Side-chain replacements in a minibinder against N-acetylglutamate synthase

Target, N-acetylglutamate synthase from Bacteroidota (possibly one domain): MNKLDFNNKTFSLITNSKNGEVDTETVFEYSQKGNLVTAEYHGGNIRYGKIISVLKSNELHMRYQCITTDDELKAGKAIAEISLNEQGKIKLKLNWEWLGGNQTIGTSEYIEN

Starting binder, 72 residues: DIREKFDKIQKQMKEYYKELVEELGEDQSEEEKELLREIAKEHLEELKEFVKEEFRRKEKKEEKKDEKKDSQ

Folding the sequences together gives this model.
Amino acid sequence: MNKLDFNNKTFSLITNSKNGEVDTETVFEYSQKGNLVTAEYHGGNIRYGKIISVLKSNELHMRYQCITTDDELKAGKAIAEISLNEQGKIKLKLNWEWLGGNQTIGTSEYIEN
Amino acid sequence: DIREKFDKIQKQMKEYYKELVEELGEDQSEEEKELLREIAKEHLEELKEFVKEEFRRKEKKEEKKDEKKDSQ
Repeated sequence: MNKLDFNNKTFSLITNSKNGEVDTETVFEYSQKGNLVTAEYHGGNIRYGKIISVLKSNELHMRYQCITTDDELKAGKAIAEISLNEQGKIKLKLNWEWLGGNQTIGTSEYIEN
Repeated sequence: DIREKFDKIQKQMKEYYKELVEELGEDQSEEEKELLREIAKEHLEELKEFVKEEFRRKEKKEEKKDEKKDSQ
């Protein structure tokens, strides 16, 4: 039984349907303990962010929180579909939603560096 | 003003992490849910410390502005 391992891997944004907080400068550092896949991130409009997710089948069910460069707390959720590219790198395709007053939804893709 | 923003963020962080544990833990075993709570607690504390340091820096900057005003 071969399992994906997110430990000691970093990810970067490839595309985003909208949202300016995360951009190509934002770096995500992932870790994993059992079926819990976590990350921290910074860069772009993100001063400091955290992700907690549960690995279910071939998906990450994610909750994320961050402090923006405007010193605002933002939080969201996503379901990420996991795949491998031709080079064996992990690719995450997210259907995301920011939580709060102005709920915004979208899609994004991230690639293992 | 700064203190009010800090208090609001702290309250919102706690609420977000409480919902996170309930929702992500719904389909998990009790052992997996306990691990989720431990990790969520760690992440919450890390974010709280970050925000505390950021607000401490801003308060220190405002105090320097007040010292310049008083020194006239």

The binder lays two helices across a site made mostly of strands. There the target offers hydrophobic Leu36, Ile52, Val54, Ile67 and Leu73, polar Gln65, and charged Arg47, Lys50, Lys56, Arg63 and Asp71. All structures and binding effects here are computed predictions, not experimental measurements.

Each variant is made from, and compared with, the best design so far, called the incumbent. Replacements carry forward only where stated.

Variant 1. What happens with binder Leu24 to Phe plus Phe50 to Leu? Leu24 packs against target Ile52, Val54, His61 and Arg63, and Phe50 against target Arg47, Tyr48 and Ile67. Result: The pair scores far below the starting design. Of those target partners, Phe24 keeps only Val54 and Leu50 only Tyr48. Both shapes seem to fit less well, though their effects cannot be separated.

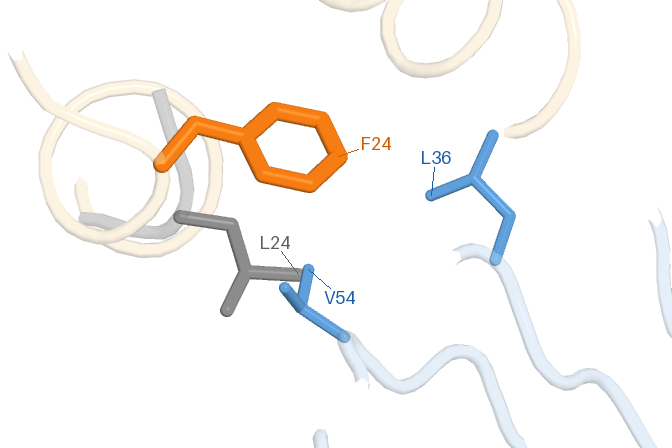
Leu24 to Phe near target Leu36 and Val54, with the old binder overlaid on the new pose (old side chain gray, new orange, target residues blue). In every panel, a dashed line is a polar contact in that particular model; only those that persist from model to model count as bonds in the text.

Variant 2. How does binder Leu35 to Tyr fare? The leucine, in helix 2, rests on target Lys33 and Leu36. Result: It is predicted to bind worse. Tyrosine keeps both partners, but neighboring binder Leu36 loses touch with target Leu36, suggesting that the ring disturbs nearby packing.

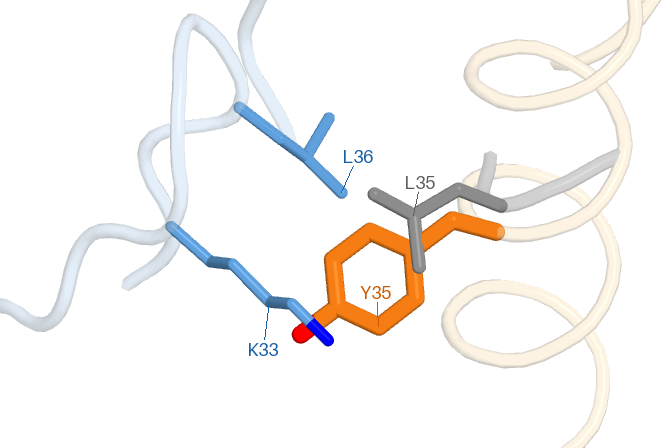
Leu35 to Tyr beside target Lys33 and Leu36.

Variant 3. What does binder His43 to Tyr do? The histidine sits against target Thr38, Lys50 and Ile52. Result: The variant scores far below the incumbent. Tyrosine hydrogen-bonds to the backbone of target Ile51 but leaves Thr38, and contacts change as far away as binder Lys5. The longer ring may unsettle the helices despite its new bond.

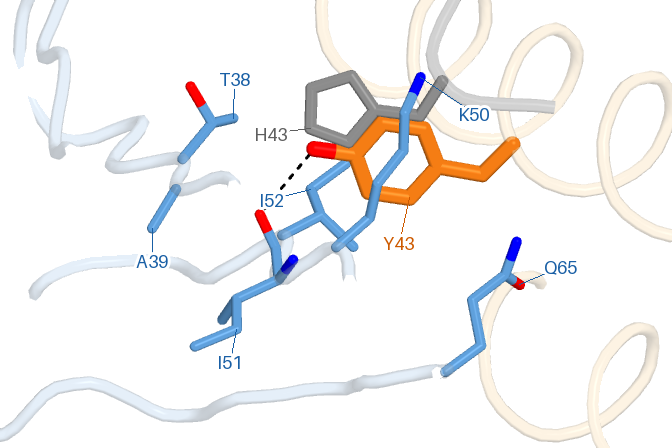
His43 to Tyr among target Thr38, Lys50, Ile51 and Ile52.

Variant 4. What follows from binder Tyr16 to Phe? This helix 1 tyrosine touches target Leu73, Ala75 and Leu99. Result: The variant is predicted to bind better and becomes the incumbent. Phe16 lies against target Arg63, Tyr64, Gln65 and Ala75, while binder Gln12 and Met13 gain contact with target Leu73 and Gln65, respectively. Removing the hydroxyl probably lets the ring settle differently, outweighing a lost hydrogen bond between binder Tyr17 and target Gln65.

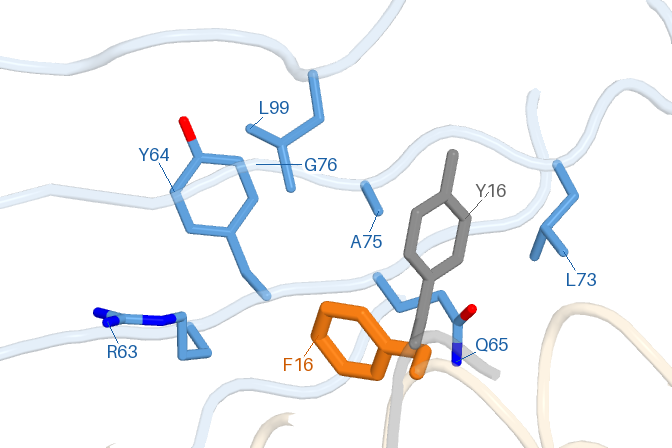
Tyr16 to Phe with target Arg63, Tyr64, Gln65, Leu73, Ala75 and Leu99.

Variant 5. How do binder Phe16 to Asp and Leu36 to Ile fare together? Phe16 covers target Arg63 through Gln65 and Ala75; binder Leu36 meets target Leu36. Result: They score below the incumbent. Asp16 forms a salt bridge with target Arg63 and a hydrogen bond with Gln65, while Ile36 keeps the leucine's partner. The polar bonds may not repay the lost ring packing, although Ile36 could also contribute.

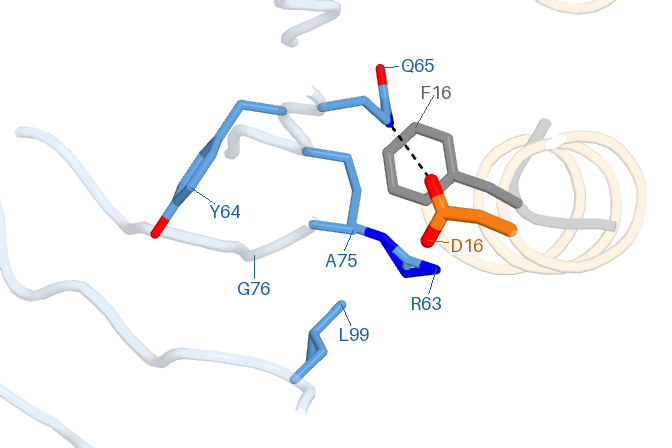
Phe16 to Asp near target Arg63, Tyr64, Gln65 and Ala75.

Variant 6. What about binder Leu36 to Lys? The leucine makes a hydrophobic contact with target Leu36. Result: Predicted binding is far worse. The binder cannot be placed reliably, so its new contacts are unknown. A charge is probably costly against this nonpolar patch.

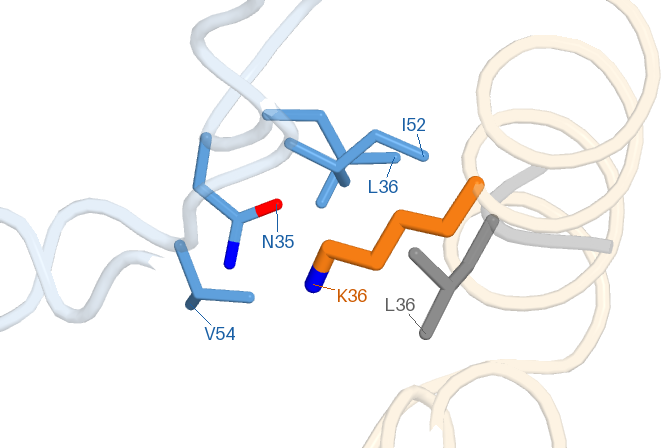
Leu36 to Lys, overlaid on the earlier design's pose, near target Asn35, Leu36, Ile52 and Val54.

Variant 7. What does binder Gln28 to Arg change? From the loop between the helices, the glutamine hydrogen-bonds to target Asn35. Result: It scores about level with the incumbent. Arg28 touches target Val54 but approaches positive Lys56, which loses its salt bridge to binder Asp27. The new packing and poorer charge pairing may cancel.

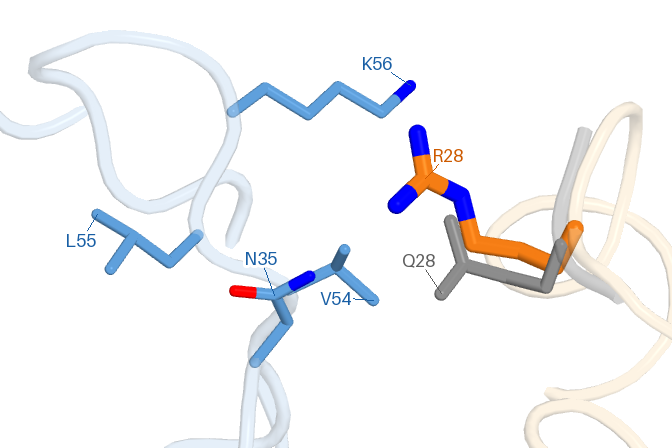
Gln28 to Arg near target Asn35, Val54 and Lys56.

Variant 8. How does binder Leu36 to His compare? Again the original partner is target Leu36. Result: This variant scores far below the incumbent, and its placement is uncertain. With lysine and histidine behaving alike, the position appears to need a nonpolar side chain.

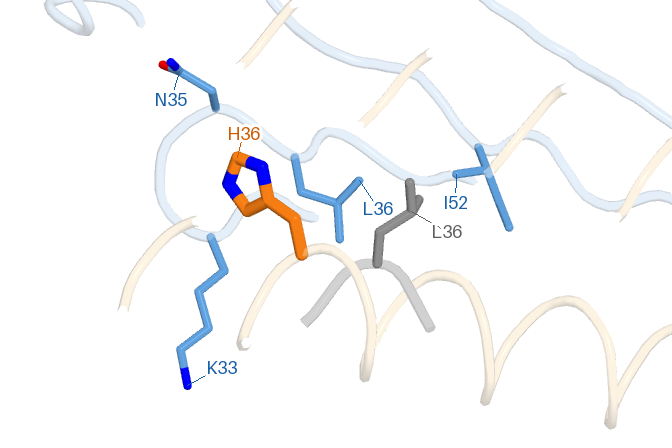
Leu36 to His with target Lys33, Asn35, Leu36 and Ile52.

Variant 9. What comes of binder Ala40 to Lys? The alanine only grazes target Ile52. Result: The variant is predicted to bind far worse. Lysine also makes just glancing contact there, so the contacts offer little explanation. A long, charged side chain may be hard to accommodate beside this hydrophobic residue.

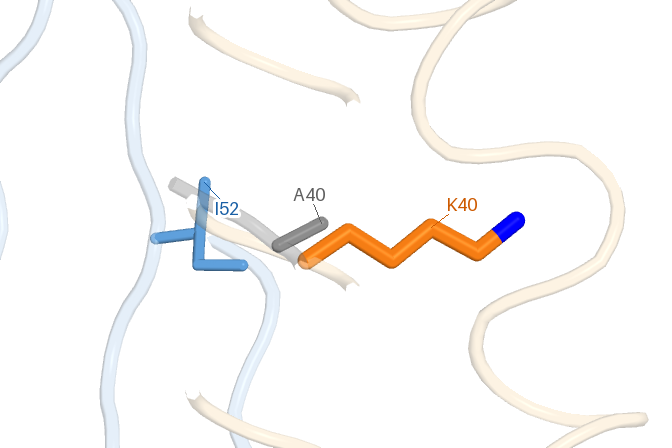
Ala40 to Lys beside target Ile52.

Variant 10. What is the effect of binder Gln12 to Phe? The glutamine leans on target Leu73. Result: It scores below the incumbent. The ring reaches target Leu73 and Ala75, but helix 2 contacts rearrange, with binder Glu46 and Leu47 losing their packing against target Lys50. Added bulk on one helix may compromise the fit of the other.

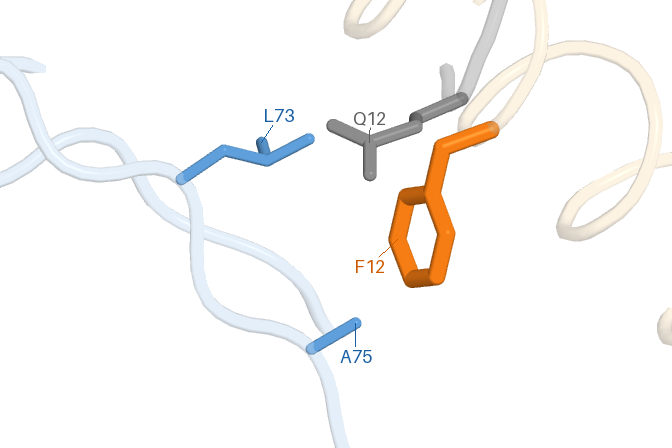
Gln12 to Phe beside target Leu73 and Ala75.

Variant 11. How does binder Glu46 to Asp fare? The glutamate lies against target Lys50 and forms a salt bridge with it, close to negative target Glu40. Result: Predicted binding is essentially unchanged. Aspartate keeps the bridge and also touches target Tyr48, suggesting that either acid is long enough.

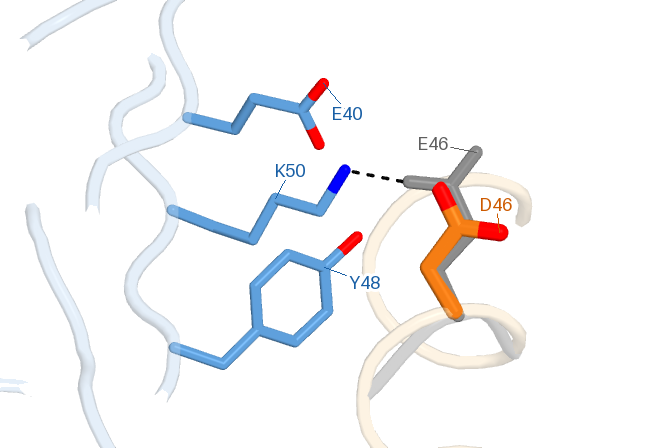
Glu46 to Asp near target Glu40, Tyr48 and Lys50.

Variant 12. What happens with binder Phe16 to Leu plus Phe50 to Glu? Phe16 contacts target Arg63 through Gln65 and Ala75, and Phe50 contacts target Arg47, Tyr48 and Ile67. Result: The pair is predicted to bind far worse. Leu16 retains only target Gln65, and Glu50 only target Tyr48. Broad rings probably cover these surfaces better, but neither replacement is tested alone.

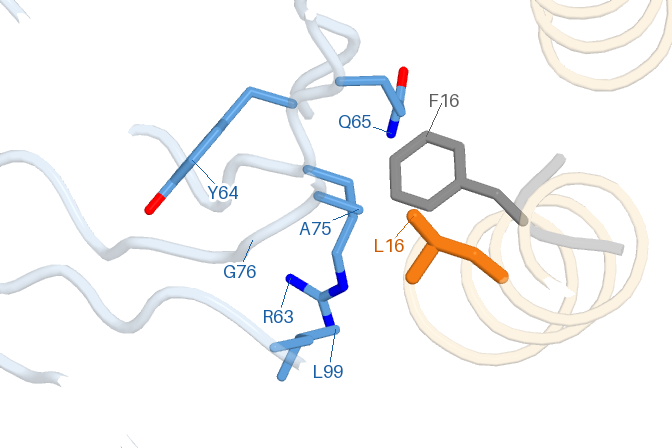
Phe16 to Leu near target Arg63, Tyr64, Gln65 and Ala75.

Variant 13. What does binder Glu46 to Lys do? The glutamate has both an opposite charge, target Lys50, and a like charge, target Glu40, nearby. Result: It scores far below the incumbent. The salt bridge disappears and Lys46 sits close to target Lys50. Since aspartate is tolerated, the reversed charge is the likely cause.

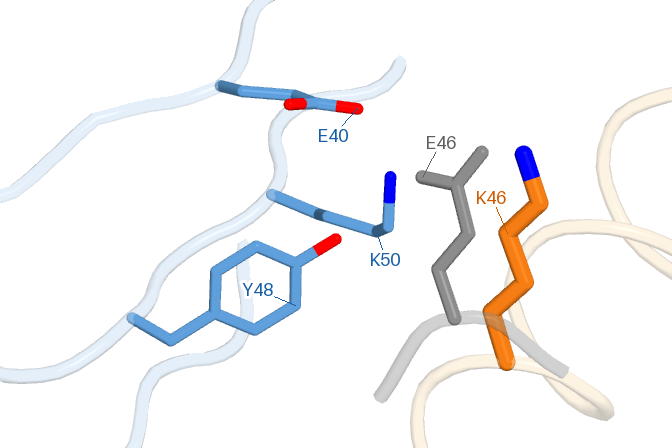
Glu46 to Lys near target Glu40, Tyr48 and Lys50.

Variant 14. How do binder Leu47 to Met and Glu54 to Arg fare together? Leu47 touches target Tyr48 and Lys50, while Glu54 lies near the like charge of target Asp71. Result: The pair scores above the incumbent, and both replacements carry forward. Met47 keeps the old partners and adds target Gln65 and Cys66. Arg54 forms a salt bridge with target Asp71 and rests against target Arg47 despite their shared charge. Methionine's flexible reach and the new charge pairing could each help; their shares are unknown.

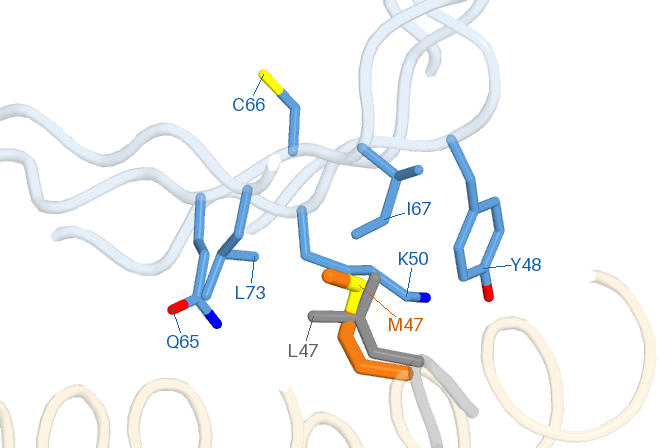
Leu47 to Met among target Tyr48, Lys50, Gln65 and Cys66.

Variant 15. What follows from binder Leu44 to Lys? This helix 2 leucine has no consistent contact with the target. Result: The variant is predicted to bind worse. Lysine finds no partner either, yet the binder shifts, and its Lys5 loses bonds to target Asp71 and Glu72. Leu44 may help hold the binder's own helices in position.

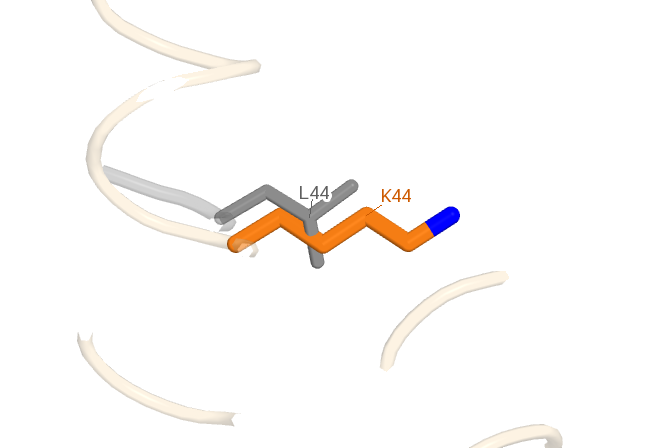
Leu44 to Lys, with no target residue near enough to show.

Variant 16. What about binder Glu49 to Ala? The glutamate makes no lasting target contact. Result: The two designs score about the same. Alanine also stays clear of the target, so this side chain probably contributes little to the interface.

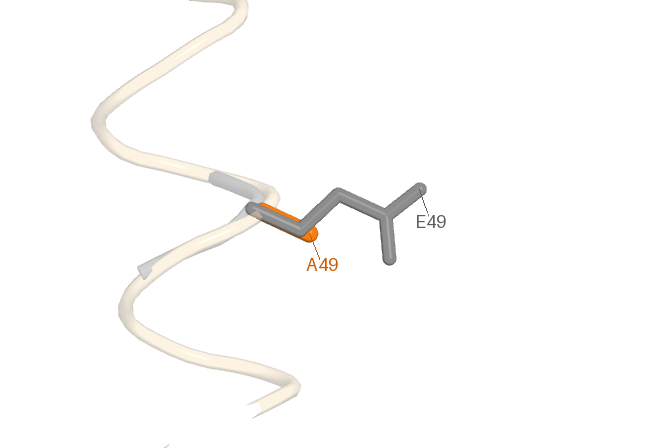
Glu49 to Ala, with no target residue in drawing range.

Variant 17. How does binder Ile9 to Tyr compare? The isoleucine rests on target Leu73. Result: Predicted binding hardly changes. Tyrosine touches target Glu72 and Leu73 and hydrogen-bonds to the backbones of Asp71 and Leu73. Binder Lys5 loses its own bond to target Asp71, so the gains may largely be an exchange.

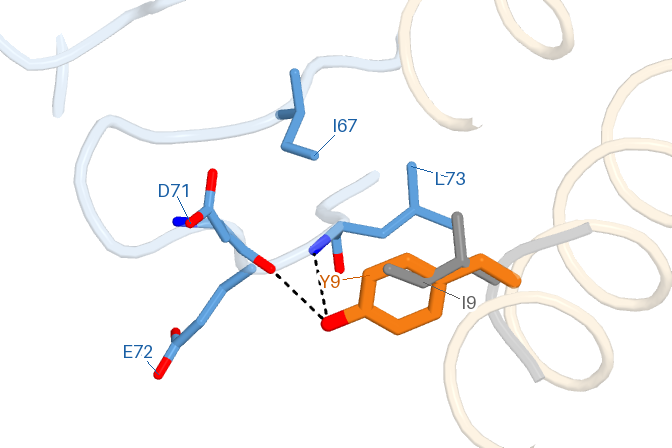
Ile9 to Tyr near target Asp71, Glu72 and Leu73.

Variant 18. What happens when binder Leu44 to Lys comes with Arg57 to Ile? Neither original residue consistently touches the target. Result: The pair scores below the incumbent. Neither new residue engages the target, and binder Lys5 again loses its bonds to target Asp71 and Glu72. The resemblance to variant 15 points to Lys44 as the likely cause.

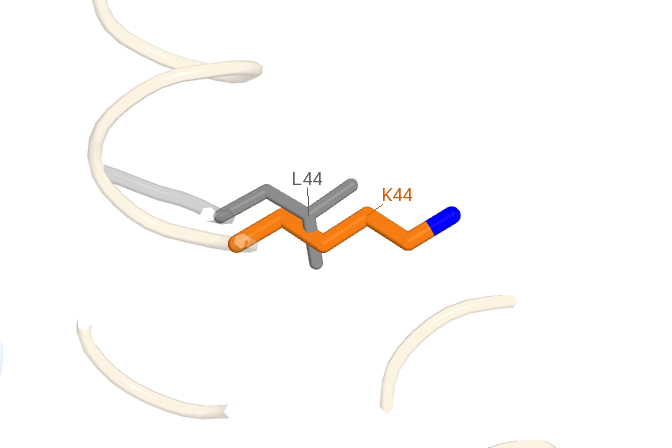
Leu44 to Lys, without any target residue close enough to draw.

Variant 19. What does binder Met13 to Ile change? The methionine spans target Gln65 and Leu73. Result: It scores roughly level with the incumbent. The shorter isoleucine keeps only Leu73, and binder Phe50 loses target Ile67. Hydrophobic contact with Leu73 may be enough at position 13.

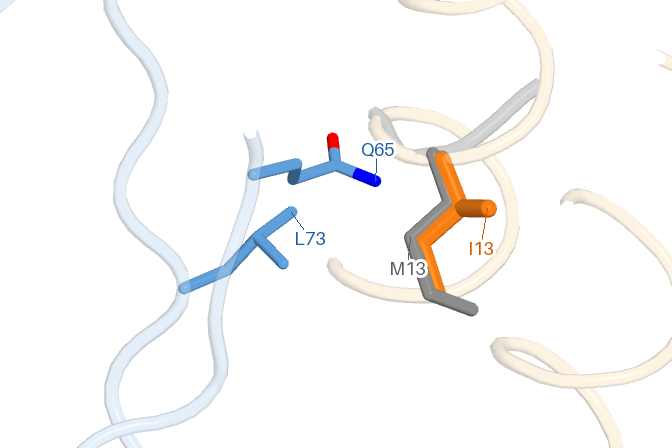
Met13 to Ile beside target Gln65 and Leu73.

The best design overall is variant 14, carrying Tyr16 to Phe, Leu47 to Met and Glu54 to Arg. It is predicted to bind far better than the starting design, and its interface is modelled with confidence.

Final binder: DIREKFDKIQKQMKEFYKELVEELGEDQSEEEKELLREIAKEHLEEMKEFVKERFRRKEKKEEKKDEKKDSQ

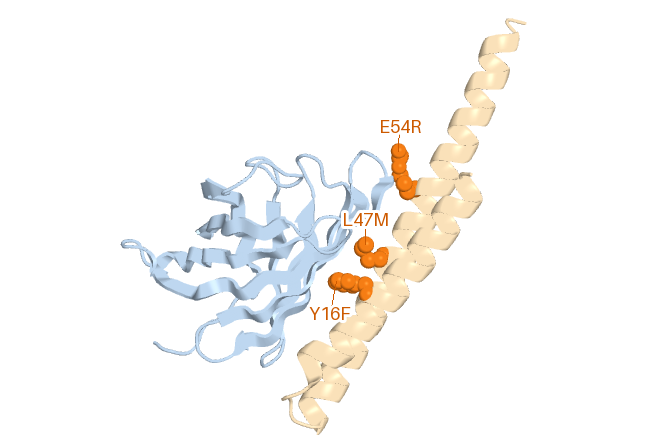
The final complex, with the target pale blue, the binder pale orange and side chains that differ from the start as orange spheres.

Against this target, the predictions favor a closely fitted, largely hydrophobic face. On binder helix 1, that means Phe16 over target Arg63 through Gln65, and Leu24 against target Ile52 and Val54. On helix 2, it means nonpolar Leu36 against target Leu36, small Ala40, His43 beside target Thr38, Met47 reaching target Gln65, and Phe50 over target Tyr48 and Ile67. Around that face, they favor complementary charges: an acid at binder position 46 for target Lys50, and Arg54 for target Asp71. The evidence for binder positions 24, 47, 50 and 54 comes only from paired replacements.

Binder positions 9, 13, 28 and 49 tolerate the replacements tried. The predictions disfavor lysine or histidine at 36, lysine at 40 or 46, phenylalanine at 12, and tyrosine at 35 or 43. They also favor keeping leucine over lysine at 44, even though it lies outside the interface.